The target was an NTF2-related export protein from Mortierellaceae, possibly a single domain of it: MSDPLRAHIEIAATAADQFMNVYYNLHDTKREFLGRLYRDSSAILWNGNAYSGVKPFSEFIEKLPKSEHTVECYDAHPLPTADPNGAASLILNVSGTVQYKNEKSKRVFSQCFVLSMEGTSGTFYIWSDCFRFV

The starting binder was a nanobody (VHH) of 118 residues: EVQLVESGGGLVQPGRSLTLSCAASGFKLVTYTPGWYRQAPGKQRELVAAIGVGRTDYADSVKGRFTISRDNAKNSIYLQMNSLRPEDTALYYCAAKQMGFFEEETYWGQGTQVTVSS

A model of the two together, with the target as the first chain:
């Protein structure tokens, strides 16, 4: 009976896997391109600090020391309601550690994304990003 | 190994209906964003209908007359075309765009001809 729900779950898992293959590698090795995954409308919260627009966020991220993220686990789940903009949306929870070049110890982080598709285009972007050291 | 095969085209009189089918093989259609496009002689290929998750888009010229649908168990999509008009005459293509975060490939079928004439 859950053919539409099963489809949403498969799409969410596919998008999440593709995102996880790209995001932290990009953050760690090609950070200047990270902003391409965001839009000026993206809701961004980084350790309680809100950023509005791709440019201010990119400027902030580029000032962080070189990083090495290690993902410990992640879960993805489709949002039960249709995106008002006509797109698939999913929530993606990530837990892991990050090592900054200028620090002796790794930091534990938690990051929650909402990923959304632009219309029916098949292109996903970060609709919401909430990052926190824990 | 990826293949989209359209069927169901033909010659029909104005005002009649026709159902197009597109079967996908070599991949799971459910993880793509499929659609129907058409190309009339001497014209550019245009979107007719596309189906995402929780949303469908239609060209203005076909809204209210055409309905796109998906059957994931049969790995297929369909286009129900009602109240056909001569200007709907075209080669109709099934397409599926791979989901992603950057530029992604679109796979195309070979097309099925629909001719609407008296």
């Amino acid at each position: 009976m859950s053919d539409p729900l099963r489809a949403h779950i498969e799409i969410a898992a596919t998008a999440a896997d593709q995102f996880m293959n790209v995001y932290y590698n990009l953050h760690d090795t090609k950070r200047e391109f990270l902003g391409r995954l965001y839009r000026d409308s993206s809701a961004i919260l980084w350790n309680g600090n809100a950023y509005s627009g791709v440019k201010p966020f990119s400027e902030f991220i580029e000032k962080l020391p070189k990083s090495e993220h290690t993902v410990e686990c992640y879960d993805a789940h489709p949002l039960p309601t249709a995106d008002p903009n006509g797109a698939a949306s999913l929530i993606l929870n990530v837990s892991g550690t990050v090592q900054y070049k200028n620090e002796k110890s790794k930091r534990v982080f938690s990051q929650c994304f909402v990923l959304s598709m632009e219309g029916t285009s098949g292109t996903f972007y970060i609709w919401s990003d909430c990052f926190r050291f824990v | 190994e990826v293949q989209l095969v359209e069927s169901g085209g033909g010659l029909v009189q104005p005002g009649r209906s026709l159902t197009l089918s597109c079967a996908a093989s070599g991949f799971k259609l459910v993880t793509y964003t499929p659609g129907w496009y058409r190309q009339a002689p001497g014209k550019q290929r245009e979107l007719v209908a596309a189906i995402g998750v929780g949303r469908t888009d239609y060209a203005d010229s076909v809204k209210g007359r055409f309905t796109i649908s998906r059957d994931n168990a049969k790995n297929s999509i369909y286009l129900q075309m009602n109240s056909l008009r001569p200007e709907d005459t075209a080669l109709y293509y099934c397409a599926a765009k791979q989901m992603g975060f950057f530029e992604e490939e679109t796979y195309w079928g070979q097309g099925t001809q629909v001719t609407v004439s008296s």

The site combined target helices bearing E10, I11, Q18 and L37, strands bearing M117, G122 and F124, and loops around N85 and T120. The nanobody reached it with all three of its binding loops, CDR1, CDR2 and CDR3. Residue numbers run sequentially along each chain and follow no antibody scheme. All structures and binding effects described here were computed, and none was measured. Each round was compared with the best design so far, called the reference, which at first was the starting binder.

Round 1 introduced T31N in CDR1, and the result was no clear shift in predicted binding. Threonine had only grazed target E10, I11 and T14, whereas asparagine settled against T14. Elsewhere, binder A50 gained contact with target T120, and binder V53 traded target H8 for A12 and M117. Binder K28 lost its salt bridge to target E10, and binder V30 lost contact with target A7. These gains and losses may have offset each other, and the mutation was not kept.

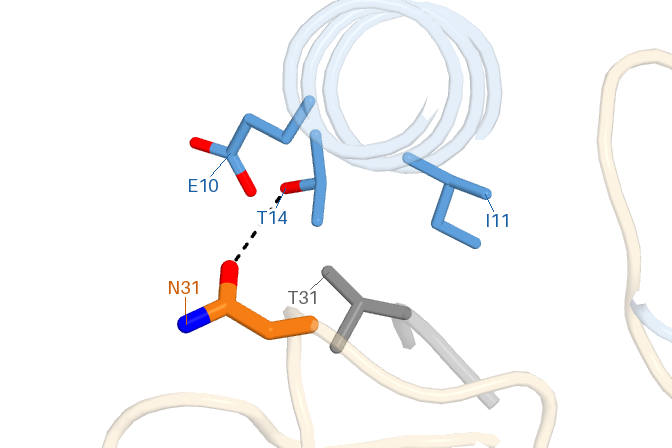
T31N beside target E10, I11 and T14, with the old side chain in gray, the new one in orange and target residues in blue. Dashes in these pictures mark polar contacts in a single prediction; some don't hold up in repeat predictions, and the text doesn't count them.

In round 2, M99S in CDR3 weakened predicted binding to the target. Methionine had rested on target I11, M117 and F124, a hydrophobic patch spanning helix and strands, while its backbone formed a hydrogen bond to target Q18. The serine variant could not be placed reliably, so its contacts were unknown. A short, polar side chain probably left too much of that patch uncovered.

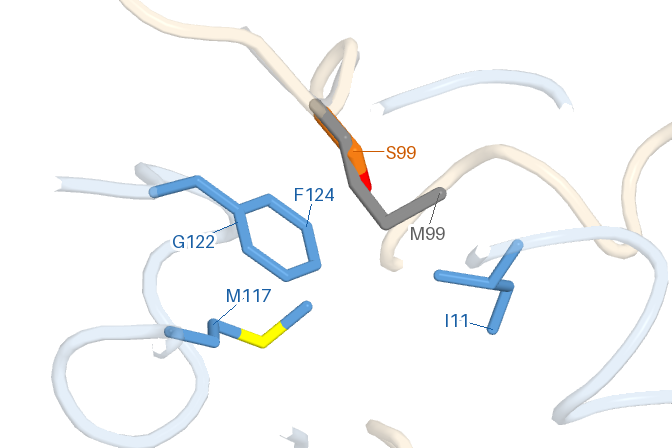
M99S with target I11, M117, G122 and F124.

The G100F variant of round 3 was predicted to lose affinity. This CDR3 glycine had made backbone-to-backbone hydrogen bonds with target G122 and F124, and with phenylalanine no dependable model of the complex emerged. Such bonds require two main chains to approach closely. Glycine, which has no side chain and can adopt unusual backbone angles, likely allowed an approach that a bulky ring obstructed.

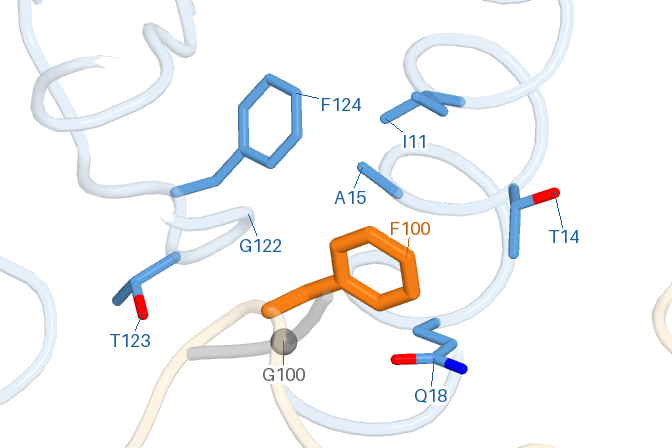
G100F among target residues including Q18, G122, T123 and F124.

Round 4 evaluated M99W for its effect on binding, and the computed call was unfavorable. The binder's position became uncertain, leaving no contacts to compare with those of methionine on target I11, M117 and F124. Since tryptophan is also hydrophobic, that property alone seemed insufficient here. Its broad, rigid ring may not have fitted where a flexible chain did.

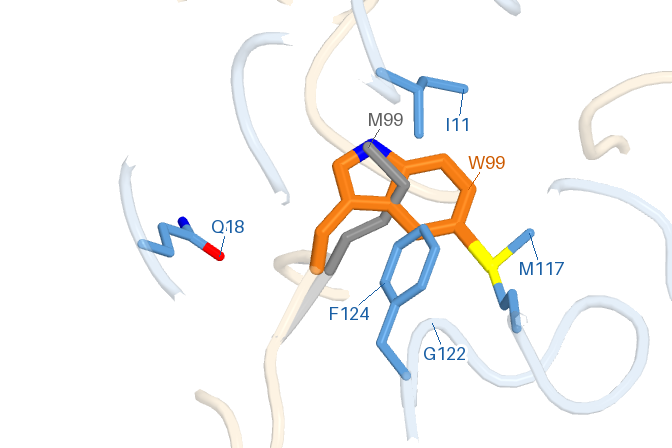
M99W with target I11, Q18, M117, G122 and F124.

In round 5, T33N in CDR1 was an affinity-reducing change for the modelled complex. Threonine had lain against target M117 and G122, but the asparagine variant gave no trustworthy arrangement. Threonine is branched and carries a methyl group suited to a methionine neighbor. Exchanging it for a more polar amide plausibly spoiled that fit.

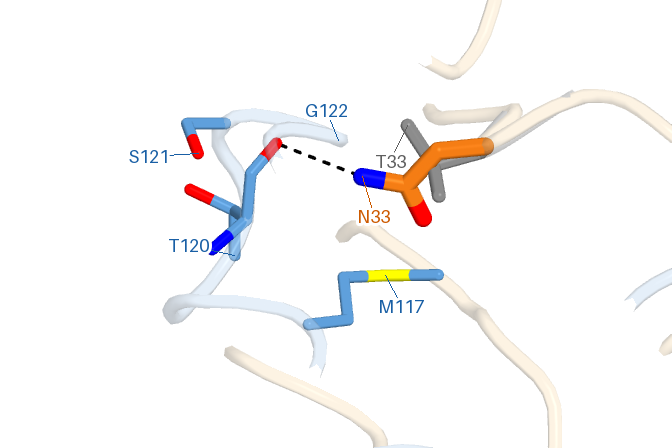
T33N near target M117, T120, S121 and G122.

Round 6 brought in G52I in CDR2 together with F102Y in CDR3, and what followed was a decline in predicted binding. Binder G52 had just brushed target T120, and binder F102 had leaned on target V22 and L37. Neither new side chain could be located with confidence. The branched isoleucine might have crowded its loop, or the tyrosine hydroxyl might have sat poorly on a nonpolar surface, but the paired test could not separate the two.

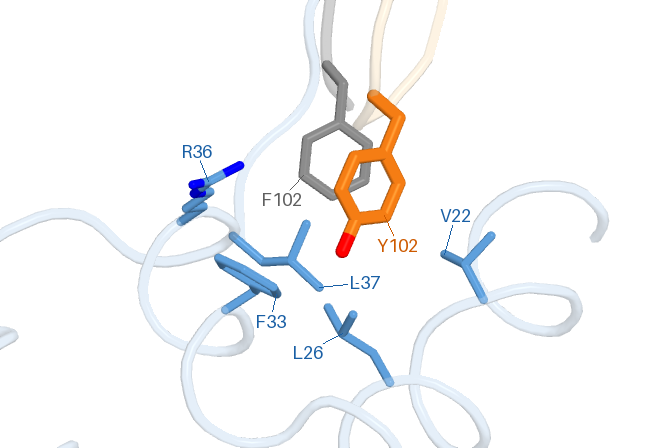
F102Y with target V22, L26, F33, R36 and L37.

M99G, in round 7, weakened the computed binding and left the bound arrangement unresolved. Glycine could in principle still offer a backbone hydrogen bond to target Q18, but it had no side chain to lay on target I11, M117 and F124. Read alongside M99S, this suggested that the side-chain packing mattered, although added loop flexibility may also have contributed.

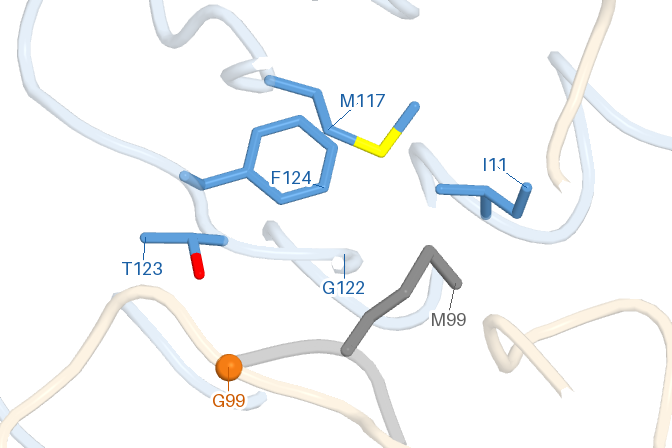
M99G beside target I11, M117, G122, T123 and F124.

In round 8, the M99L variant was expected to keep roughly the affinity of the reference. Leucine retained contact with target I11 and reached T14 and G122, while the contacts with M117 and F124 and the backbone bond to Q18 dropped away. Binder V53 also lost contact with target A88. Of the replacements tried at position 99, only this medium-sized aliphatic one was tolerated, presumably because it resembled methionine in both bulk and hydrophobicity. It offered no clear advantage, so methionine stayed.

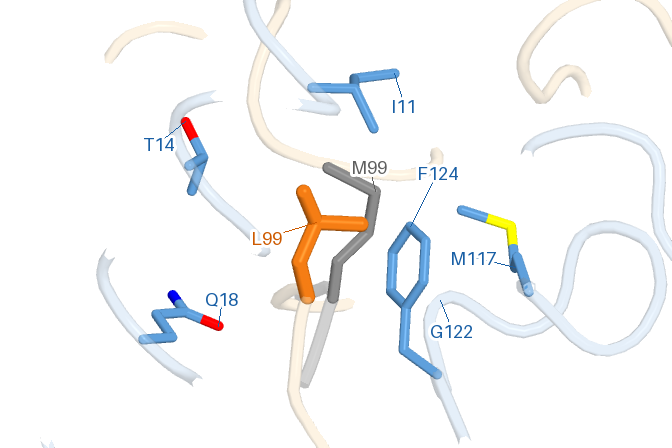
M99L with target I11, T14, Q18, M117, G122 and F124.

G100L was assessed in round 9, and the prediction for binding was unfavorable. Where glycine had paired its backbone with target G122 and F124, leucine yielded no reliable placement. An aliphatic side chain had now fared like an aromatic one, pointing to limited room or a need for glycine's backbone geometry. The starting binder remained the reference.

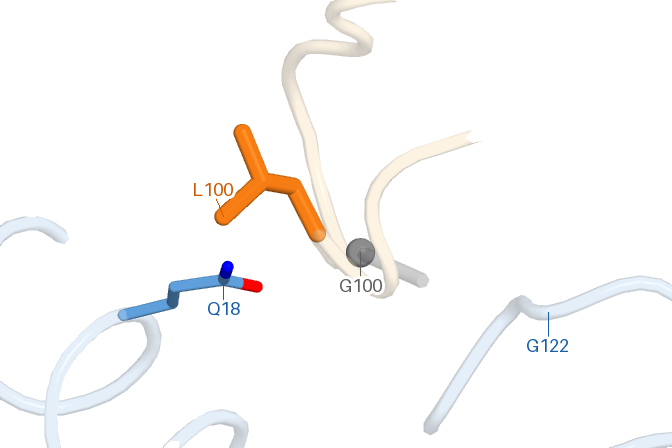
G100L near target Q18 and G122.

For the modelled complex in round 10, K28R in CDR1 was an affinity-enhancing change. Lysine had formed a salt bridge with target E10, and arginine formed one with the same partner, so the contacts alone did not explain the gain. One possibility was that arginine's flat guanidinium group, with its several hydrogen-bond donors, met the carboxylate in a better geometry. The K28R variant became the reference.

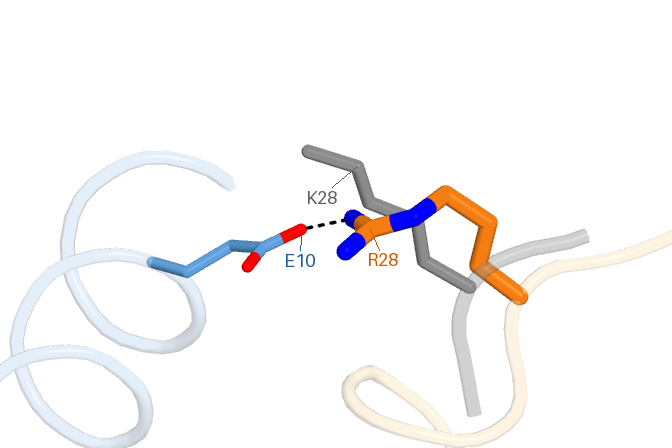
K28R beside target E10.

Round 11 introduced G100L into the reference that now carried R28, and the outcome was a large decline in predicted binding. Once again, a complex with backbone bonds from binder G100 to target G122 and F124 gave way to one that could not be modelled with confidence. The improvement in CDR1 apparently did nothing to make leucine acceptable in CDR3, and glycine was retained.

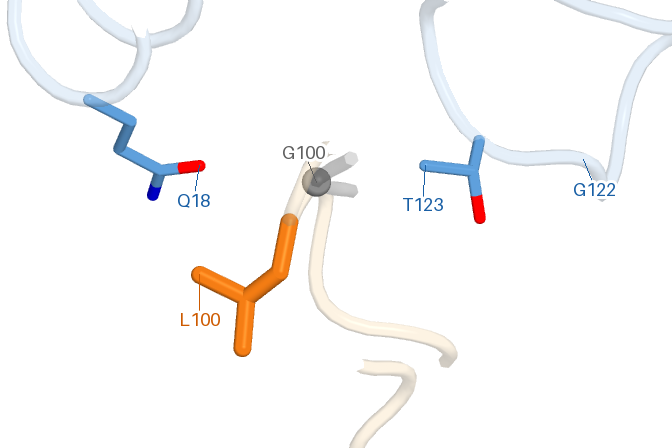
G100L with target Q18, G122 and T123.

In round 12, G52L left predicted binding essentially unchanged. Glycine had made only glancing contact with target T120, while leucine reached target I11, A87 and M117. Nearby, binder R55 lost its contact with target G119. Unlike position 100, this glycine position had room for leucine, yet the added packing brought no net benefit, perhaps because the loop had to adjust. The mutation was not carried forward.

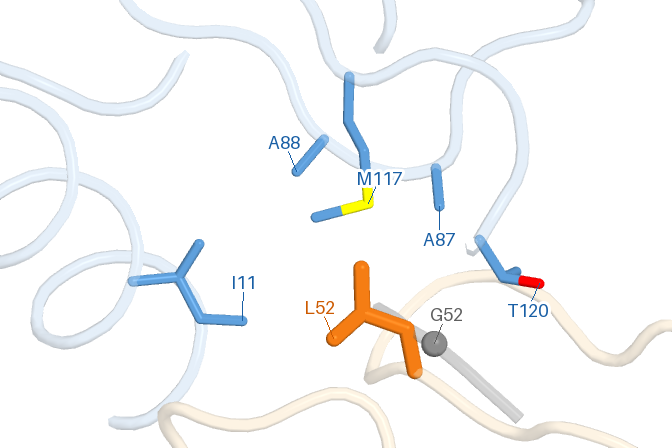
G52L among target I11, A87, A88, M117 and T120.

The D57T variant in round 13 was computed to lose affinity. At this CDR2 position, aspartate and threonine both formed a hydrogen bond to target T120, so the contacts gave no explanation. A charged carboxylate may have been a better partner for the target hydroxyl, or may have helped to shape the loop. Aspartate stayed.

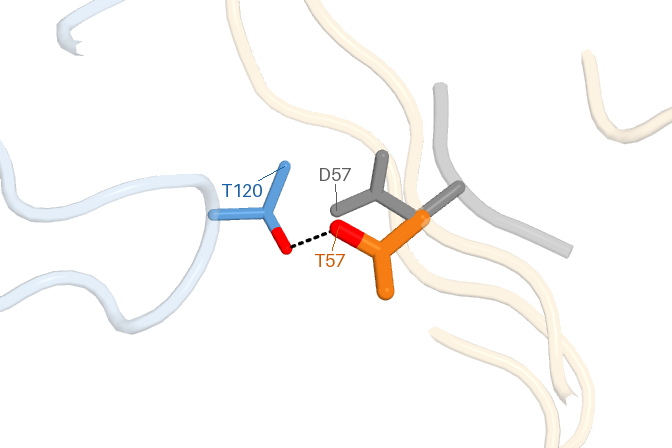
D57T beside target T120.

Round 14 examined R28H, and the predicted effect on binding was unfavorable. Arginine's salt bridge to target E10 disappeared, and histidine found no lasting contact in its place. Binder T33 also lost contact with target G122. Histidine is shorter than lysine or arginine and mostly uncharged at neutral pH, so the series suggested that position 28 needed both reach and positive charge. Arginine was kept.

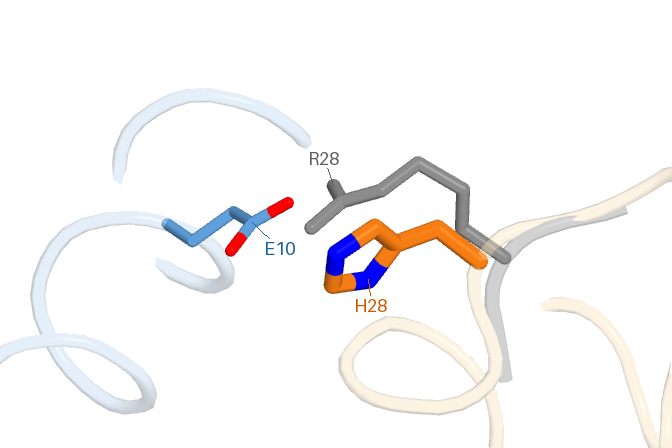
R28H beside target E10.

In round 15, F102L and E104R, both in CDR3, together made an affinity-enhancing change in the prediction. Phenylalanine had touched target V22 and L37, whereas leucine held no persistent contact in this model. Position 104 had none as either glutamate or arginine. The contacts therefore did not account for the gain, and neither mutation could be credited alone. A smaller side chain at 102 might have eased the loop's fit, or the charge reversal at 104 might have improved the electrostatics. Both mutations entered the reference.

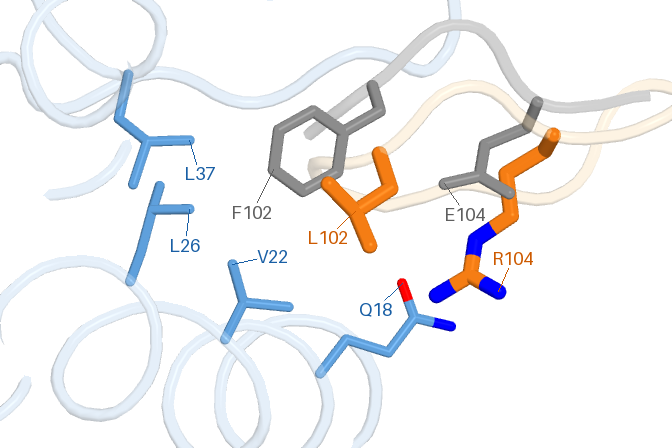
F102L and E104R with target Q18, V22, L26 and L37.

Round 16 introduced R55E in CDR2, and the result was a large improvement in predicted binding. In the reference, arginine had lain against target G119 and T120. Glutamate kept the G119 contact and made a backbone-to-backbone hydrogen bond with target N85. Binder T33 gained contact with target S121, while binder V53 lost target H8 and I11, and binder D57 lost its hydrogen bond to target T120. Because the new bond involved only main-chain atoms, it did not show why glutamate was preferred. A repositioning of CDR2 or a better balance of charge was a plausible cause. R55E was kept.

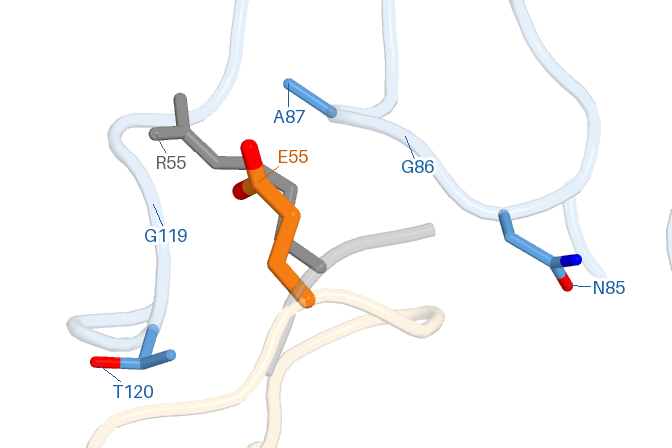
R55E with target N85, G86, A87, G119 and T120.

The best design overall carried K28R, R55E, F102L and E104R, and was predicted to bind far better than the start: EVQLVESGGGLVQPGRSLTLSCAASGFRLVTYTPGWYRQAPGKQRELVAAIGVGETDYADSVKGRFTISRDNAKNSIYLQMNSLRPEDTALYYCAAKQMGFLERETYWGQGTQVTVSS

Its interface was modelled with confidence. In this complex, binder L102 rested on target R36 and L37, while binder R104 lay against target T123 and formed hydrogen bonds to it and to the backbone of target G122. These contacts had not been steady in round 15, so they offered only a tentative explanation of that result.

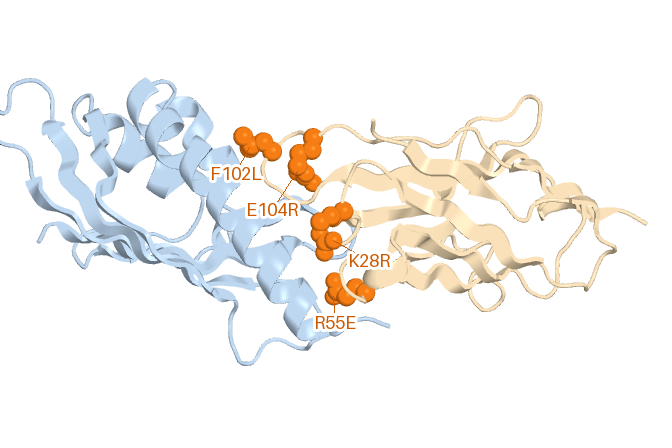
The whole final complex, with the target in pale blue, the binder in pale orange and the side chains that differ from the start as orange spheres.

Taken together, the predictions favored an interface centered on CDR3. Binder position 99 called for a medium-sized hydrophobic side chain, methionine or leucine, against target I11, and position 100 for a glycine pairing with the backbone of target G122 and F124. Binder F101 covered target A15, F19, L37, L115 and F124, although it was never varied. In CDR1, the models preferred arginine at 28, facing target E10, and threonine at 33, against target M117. They also favored glutamate at 55, and leucine at 102 in combination with arginine at 104. Positions 31 and 52 accepted asparagine and leucine, respectively, without benefit. The choices predicted to weaken binding were a very small or very large residue at 99, bulk at 100, asparagine at 33, histidine at 28, threonine at 57, and the pairing of G52I with F102Y.